# Side-chain replacements in a minibinder against a bacterial nuclear transport factor 2 family protein

Target sequence: MRAIRILAAALCVWAVAAPTTAQNQSAEAQAVLAVEDAYVAAELSRDELALRRIVDDQFALNRNDGTTVGKEAFVASILRLNMVGQTISERTVLVQGDVAVVFATTELRFASDTAEPTVSRLRYTATYRNRGGAWRMLALHMSARS

Starting minibinder, 73 residues: MSKENEGVVMKAEKGKNKYIARAYQDSDDVVVIRLVIDRDGKKETKIYKYKSSDPLLAVFDIMPEFDKILDND

Co-folded model of the target and the binder:
Amino acid sequence: MRAIRILAAALCVWAVAAPTTAQNQSAEAQAVLAVEDAYVAAELSRDELALRRIVDDQFALNRNDGTTVGKEAFVASILRLNMVGQTISERTVLVQGDVAVVFATTELRFASDTAEPTVSRLRYTATYRNRGGAWRMLALHMSARS
Amino acid sequence: MSKENEGVVMKAEKGKNKYIARAYQDSDDVVVIRLVIDRDGKKETKIYKYKSSDPLLAVFDIMPEFDKILDND
Repeated sequence: MRAIRILAAALCVWAVAAPTTAQNQSAEAQAVLAVEDAYVAAELSRDELALRRIVDDQFALNRNDGTTVGKEAFVASILRLNMVGQTISERTVLVQGDVAVVFATTELRFASDTAEPTVSRLRYTATYRNRGGAWRMLALHMSARS
Repeated sequence: MSKENEGVVMKAEKGKNKYIARAYQDSDDVVVIRLVIDRDGKKETKIYKYKSSDPLLAVFDIMPEFDKILDND
């Protein structure tokens, strides 16, 4: 029975190929969230070198007017803002290979000279790409959070 | 005292020029951005209106115009 022996050999190959990616996805999710936490710290401290390391060279901000803004203009704008705080909540991560997507709510706080900080409350989608073992922010879209 | 106690503020400097943009929610769907440009003591004010429900989102919408102003100066 030649077909039965060939099929049995194929089943052994299938067993050897059992997936090992589930543990890597949990570790990769933790790595992505650590990079995002480093990004938040960098924008609060105006650390341009850290921002430029974390933001991918092909980065695009997807703006609500249907256009995009690249890395250089985005980083420049972040450095110009009087952001004094950010609280992230409702954060989830999807990891697929070298790409990860973060969905979250953020409350951004901006300094005022004389009053309570101005608060902006947004939902965001942030896309990260792994290149050479480093996760970098590749895309961002934000919308108002009710 | 100042009436600038609401909004998102973006600041830049180039040479002797200082740029302060303040974005505030004017109505449910309009953000106004007031840009004050101080060119060595000589002030100009520009007013922009954006369809937006959040001042920070409008700040990101003004980026190309803001950068053009800085580049031309």

The site spanned a target helix carrying S77, I78 and R80, strands carrying L61, L108, F110, L122 and M142, and neighbouring loops. The binder initially met it with its first strand, loop residue D54 and its helix. Nothing was tested in an assay, and all structures and effects on binding were model predictions. Each variant was compared with the baseline, the best design up to that point.

## 1. G7V

Binder G7, in the first strand, formed a backbone hydrogen bond to target T118. Predicted affinity decreased with valine, and the replacement was dropped. V7 rested against target F110 and T118, but the hydrogen bond disappeared and binder V8 lost F110. The added bulk probably displaced the strand.

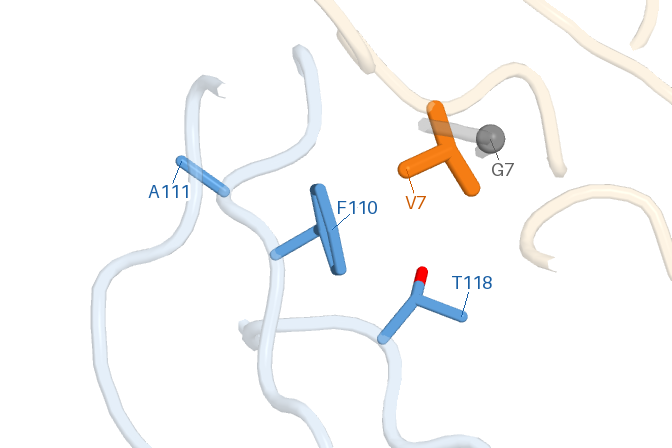
G7V near target F110, A111 and T118, with the old side chain gray, the new one orange and target residues blue. In every panel, a dashed line is a polar contact in that particular model; the discussion ignores those that don't recur across predictions.

## 2. V8I

The next residue along the binder strand, V8, lay against target F110. Isoleucine left predicted affinity essentially unchanged, so valine stayed. I8 kept the same partner, and its extra carbon apparently found nothing useful to touch.

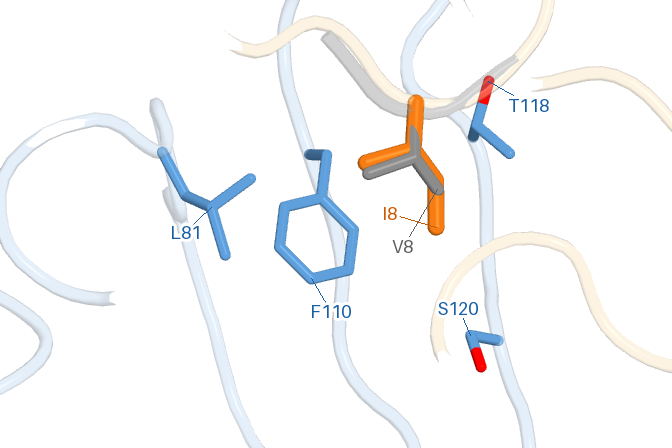
V8I with target L81, F110, T118 and S120.

## 3. L56P

L56, near the start of the binder helix, contacted the nonpolar target residues L81, L108 and F110. The proline variant underperformed in silico and was discarded. P56 retained F110 but exchanged the leucines for target T118 and S120. Its rigid ring may have seated the helix less favourably.

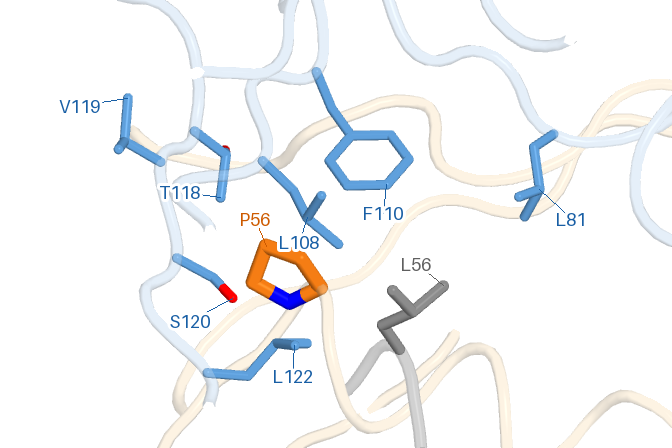
L56P among target L81, L108, F110, T118, S120 and L122.

## 4. K11R

Binder strand residue K11 was hydrogen-bonded to target R80, backbone to backbone. Arginine came out level in the prediction and was not adopted. The bond survived, as suits a main-chain interaction, although binder A12 lost contact with R80.

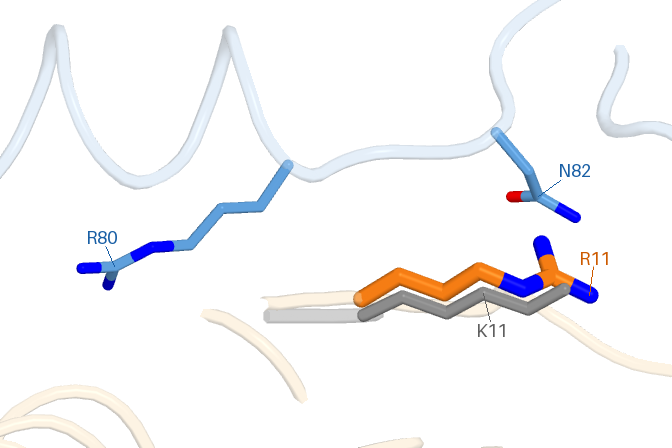
K11R beside target R80 and N82.

## 5. D54T

D54, in the loop before the binder helix, hydrogen-bonded to target S120 and touched L122. Threonine was expected to hurt severely and was rejected. The complex could not be modelled reliably, leaving no contacts to interpret. One possibility was that a side chain branching close to the backbone distorted the entry into the helix.

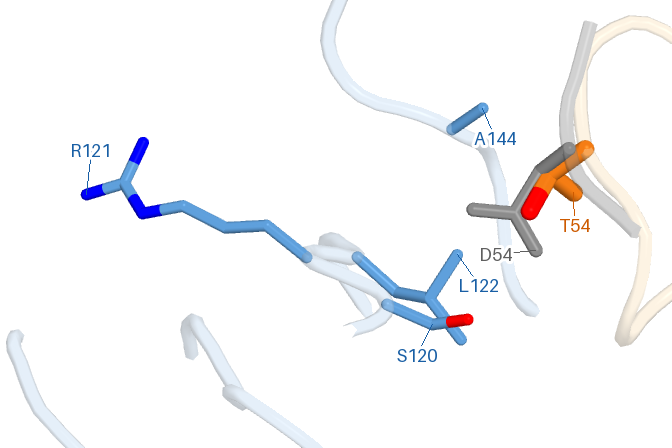
D54T with target S120, R121, L122 and A144.

## 6. S53V

Binder loop residue S53 only grazed target A144. Valine made no appreciable difference to predicted affinity, and serine remained. V53 made fuller contact with A144 and binder D61 gained a backbone hydrogen bond to target R63, evidently without net benefit.

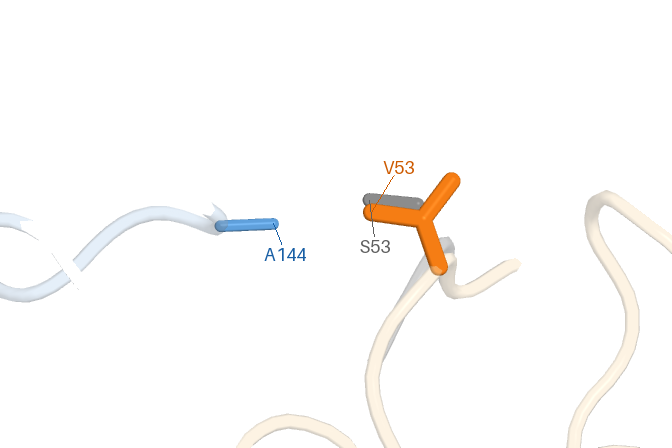
S53V next to target A144.

## 7. L57E

In the binder helix, L57 lay against target L122, M142, S143 and A144. The glutamate variant came out ahead in the prediction and became the baseline.

E57 formed a salt bridge with target R63 and hydrogen bonds involving R63 and the N64 backbone. The binder also moved: its N5 and G7 paired with the backbone of target V119, N5 bonded to target E116, and D54 released target S120. Both the polar partners for glutamate and the new strand pairing may have contributed.

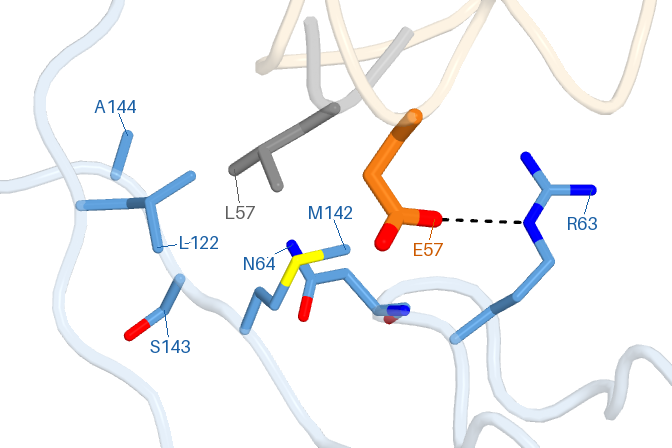
L57E with target R63, N64, L122, M142, S143 and A144.

## 8. D67N

D67, further along the binder helix, formed a salt bridge with target R80. Predicted affinity fell sharply with asparagine, so aspartate was kept. N67 still hydrogen-bonded to R80, while binder N5 lost its bond to target E116. Since the two side chains are similar in size, the negative charge was probably what mattered.

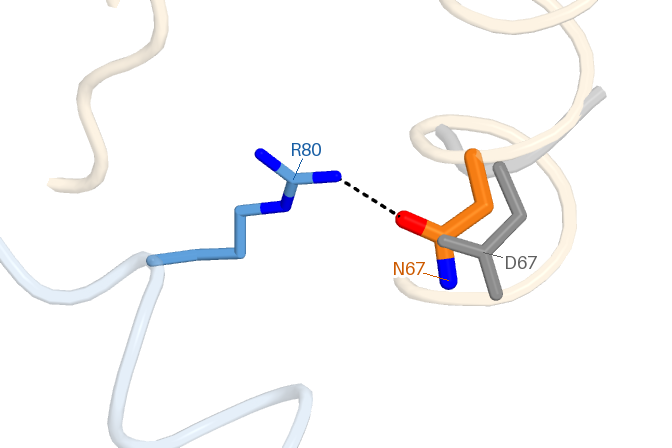
D67N opposite target R80.

## 9. F66L

The adjacent binder helix residue, F66, leaned on target R80. The leucine variant was expected to be a much weaker binder and was set aside. L66 made no consistent contact with the target, and the binder moved, losing its backbone pairing with target V119. The aromatic ring may have supported both the arginine contact and the binder's own fold.

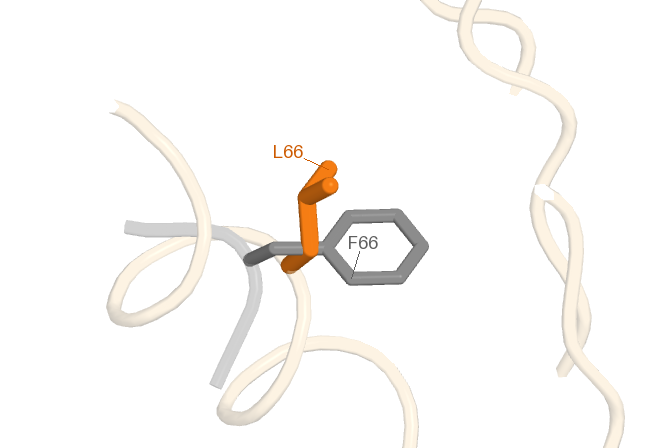
F66L, with the earlier binder superimposed on the new pose and no target residue near enough to draw.

## 10. F66M

Binder F66, the neighbour of target R80, was next replaced by methionine. This variant came out behind in the prediction, and phenylalanine stayed. M66 also failed to hold the target, and binder E57 lost its salt bridge to target R63. Together with leucine, this suggested that hydrophobicity alone could not substitute for the ring.

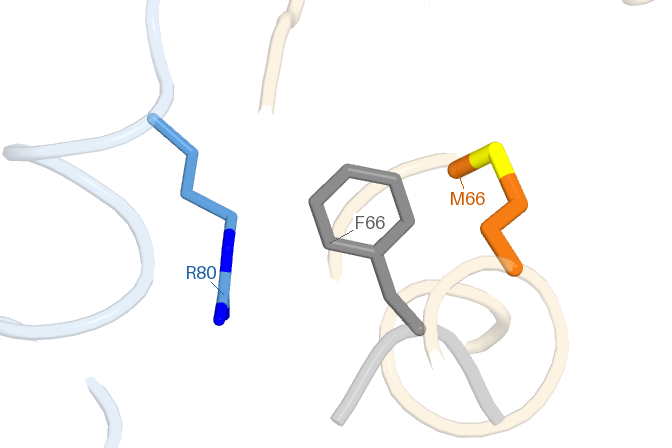
F66M near target R80.

## 11. E6I/M10D/R22Y

These binder residues made only marginal contacts: loop residue E6 with target T118, V119 and R121, first-strand M10 with target R80, L81 and N82, and second-strand R22 with target S112 and D113. The combination underperformed badly in silico and was abandoned. No dependable binding pose emerged, and the loss could not be assigned to any one replacement.

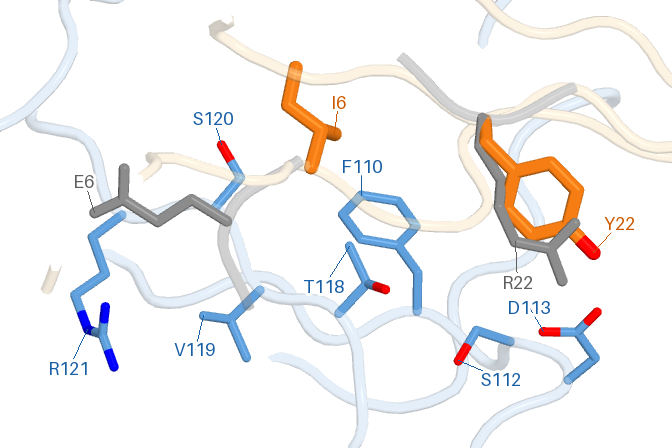
E6I and R22Y, with the variant overlaid on the earlier pose, near target F110, S112, D113, T118 and R121.

## 12. L56A/E57L/L70I

In the binder helix, L56 now contacted target L122 and M142, E57 engaged target R63 and N64, and L70 brushed target R80. Together the replacements were expected to hurt, and none was retained.

A56 touched target F110, L57 returned to target L122, M142 and S143, and I70 remained peripheral. The binder repositioned and lost its pairing with target V119. Undoing L57E was a plausible cause, although this variant did not isolate it.

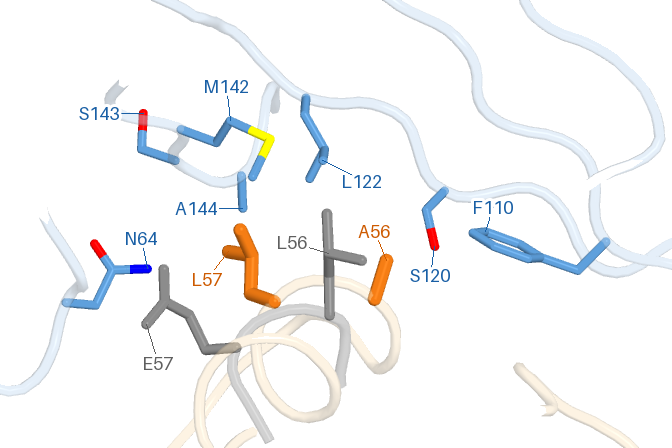
E57L and L56A with target N64, F110, L122, M142 and S143.

## 13. V8I

Binder V8 still lay against target F110, and isoleucine was tried again, now alongside E57. Predicted affinity decreased, and valine was kept. I8 held F110, while binder V9 lost target T118 and G7 gained a backbone hydrogen bond to it. These small changes did not clearly explain why a previously neutral replacement had become unfavourable.

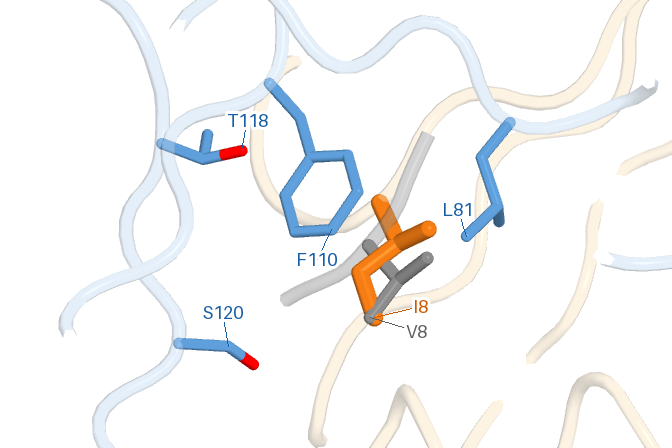
V8I with target L81, F110, T118 and S120.

## 14. D54N/L56A/L70V

Binder loop residue D54 now only skimmed target N64 and A144. In the binder helix, L56 contacted target L122 and M142, and L70 lightly touched target R80. The variant outperformed the baseline in silico, and all three replacements were carried forward.

N54 hydrogen-bonded to the backbone of target M142, A56 kept target L122, and V70 had no persistent partner. Binder I20 and V59 gained contacts with target D113 and S77, respectively, while E57 lost some with target R63 and N64. Asparagine can donate a hydrogen bond where aspartate normally cannot, which may have helped, but the individual contributions were not separated.

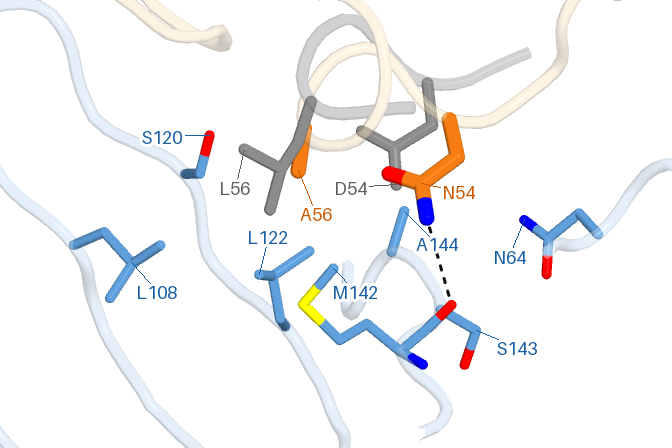
D54N and L56A with target N64, L108, S120, L122, M142 and A144.

## 15. F60M

F60, in the binder helix, sat against target L61, V69, F74 and S77. The methionine variant was expected to be a weaker binder and was not kept. M60 retained only V69, and the binder's first strand lost contacts with target A111, S112 and S120. A slender, flexible chain probably filled this largely nonpolar patch less well than a ring.

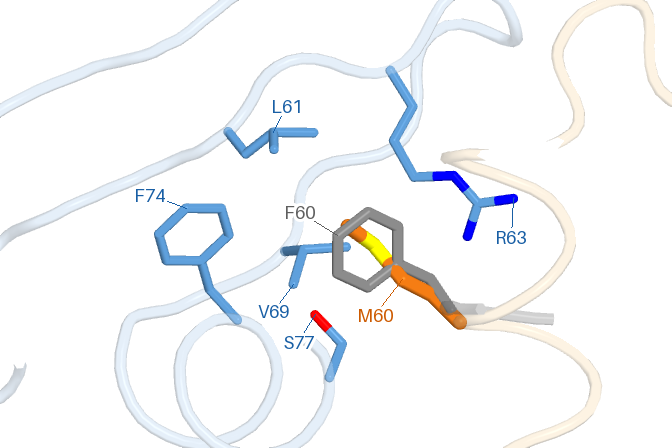
F60M with target L61, R63, V69, F74 and S77.

## 16. I20R

I20, in the binder's second strand, touched target D113. Arginine brought a large decrease in predicted affinity and was rejected. R20 formed a salt bridge with D113 and reached target S112, but binder V9 lost target A111 and S112, and G7 lost its bond to target S120. The new charge pair apparently did not compensate for disturbing the first strand.

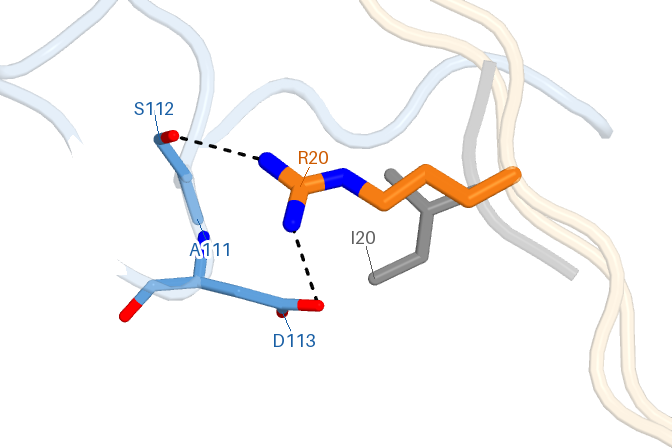
I20R beside target A111, S112 and D113.

## 17. M10Y

Binder strand residue M10 made only glancing contact with target R80, L81 and N82. With tyrosine, predicted affinity increased, and this variant became the baseline.

Y10 lay against R80 and the binder settled into a different position. Its first strand gave up the pairing with target V119, while V8 formed backbone hydrogen bonds to target N82 and A111. Aromatic rings pack well against arginine, which may have favoured this arrangement even though it brought binder E6 close to the like-charged target D113.

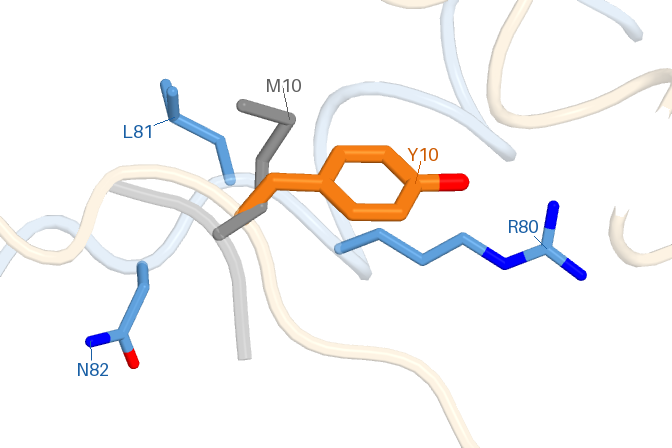
M10Y with target R80, L81 and N82.

## 18. M63H

Binder helix residue M63 contacted target S77 and L81. Histidine came out far behind in the prediction, so methionine stayed. H63 kept S77 but lost L81, while binder F60 lost target I78 and V8 lost its bond to target N82. The stiffer, more polar side chain probably fitted poorly beside the leucine.

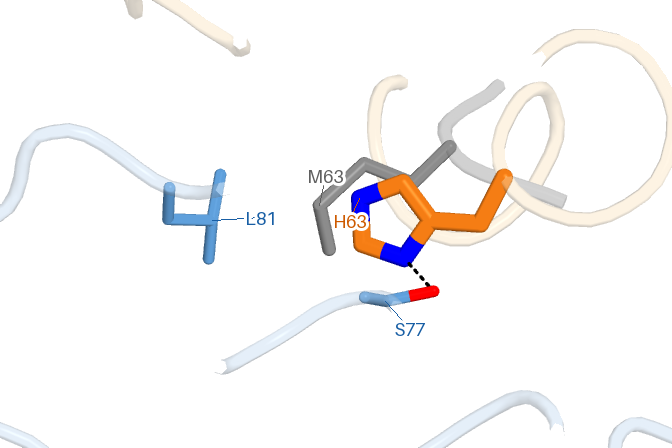
M63H against target S77 and L81.

## 19. P55I/E57R/D61R

At the start of the binder helix, P55 had slight contact with target S120. Binder E57 hydrogen-bonded to target N64 and A144, and binder D61 to target R63 and N64. The combination was expected to hurt greatly and was discarded. Its placement on the target was too uncertain to interpret. Turning acidic residues into arginines near target R63 could have caused repulsion, but an effect of removing the proline could not be excluded.

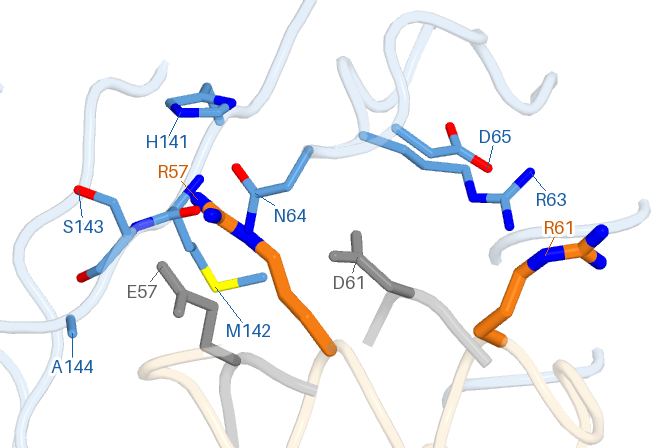
E57R and D61R, with the variant overlaid on the earlier pose, near target R63, N64, D65, M142 and A144.

## Final design and preferences of the target

The best design was variant 17, carrying M10Y/D54N/L56A/L57E/L70V. Its interface was modelled with confidence, and it was expected to be a much stronger binder than the starting design.

Final sequence: MSKENEGVVYKAEKGKNKYIARAYQDSDDVVVIRLVIDRDGKKETKIYKYKSSNPAEAVFDIMPEFDKIVDND

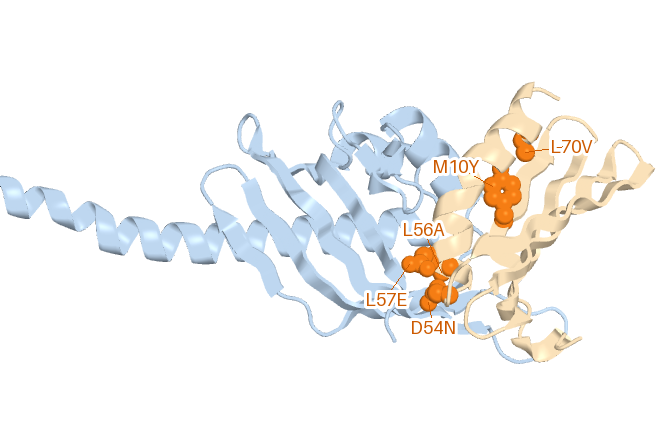
The final complex, with the target pale blue, the binder pale orange and side chains that differ from the start as orange spheres.

The predictions favoured a binder that surrounded target R80, with an aromatic side chain at binder position 10 and a negative charge at 67. Binder D71 added another salt bridge, and V70 and A12 also touched this arginine. Backbone hydrogen bonds from binder V8, V9 and K11 held the first strand to target A111, N82 and R80.

In the binder helix, the predictions preferred phenylalanine at 60, which finally lay against target I78, L81, L108, L122 and M142, and methionine at 63, against target S77 and L81. Phenylalanine was also preferred at 66, although it was not among the final interface contacts. The polar target region around R63 and N64 suited glutamate at binder position 57, which in the final model formed hydrogen bonds to target N64 and A144 alongside the bonds from binder D61 to target R63 and N64. N54, A56 and V70 were supported only as a set.

The predictions argued against extra bulk at binder positions 7 and 8, threonine at 54, proline at 56, histidine at 63, a neutral amide at 67, and the nonaromatic replacements tried at 60 and 66. Arginines at 57 and 61 were disfavoured in combination with P55I. Arginine at 20 was disfavoured despite its salt bridge, suggesting that a new contact should be weighed against those it displaces.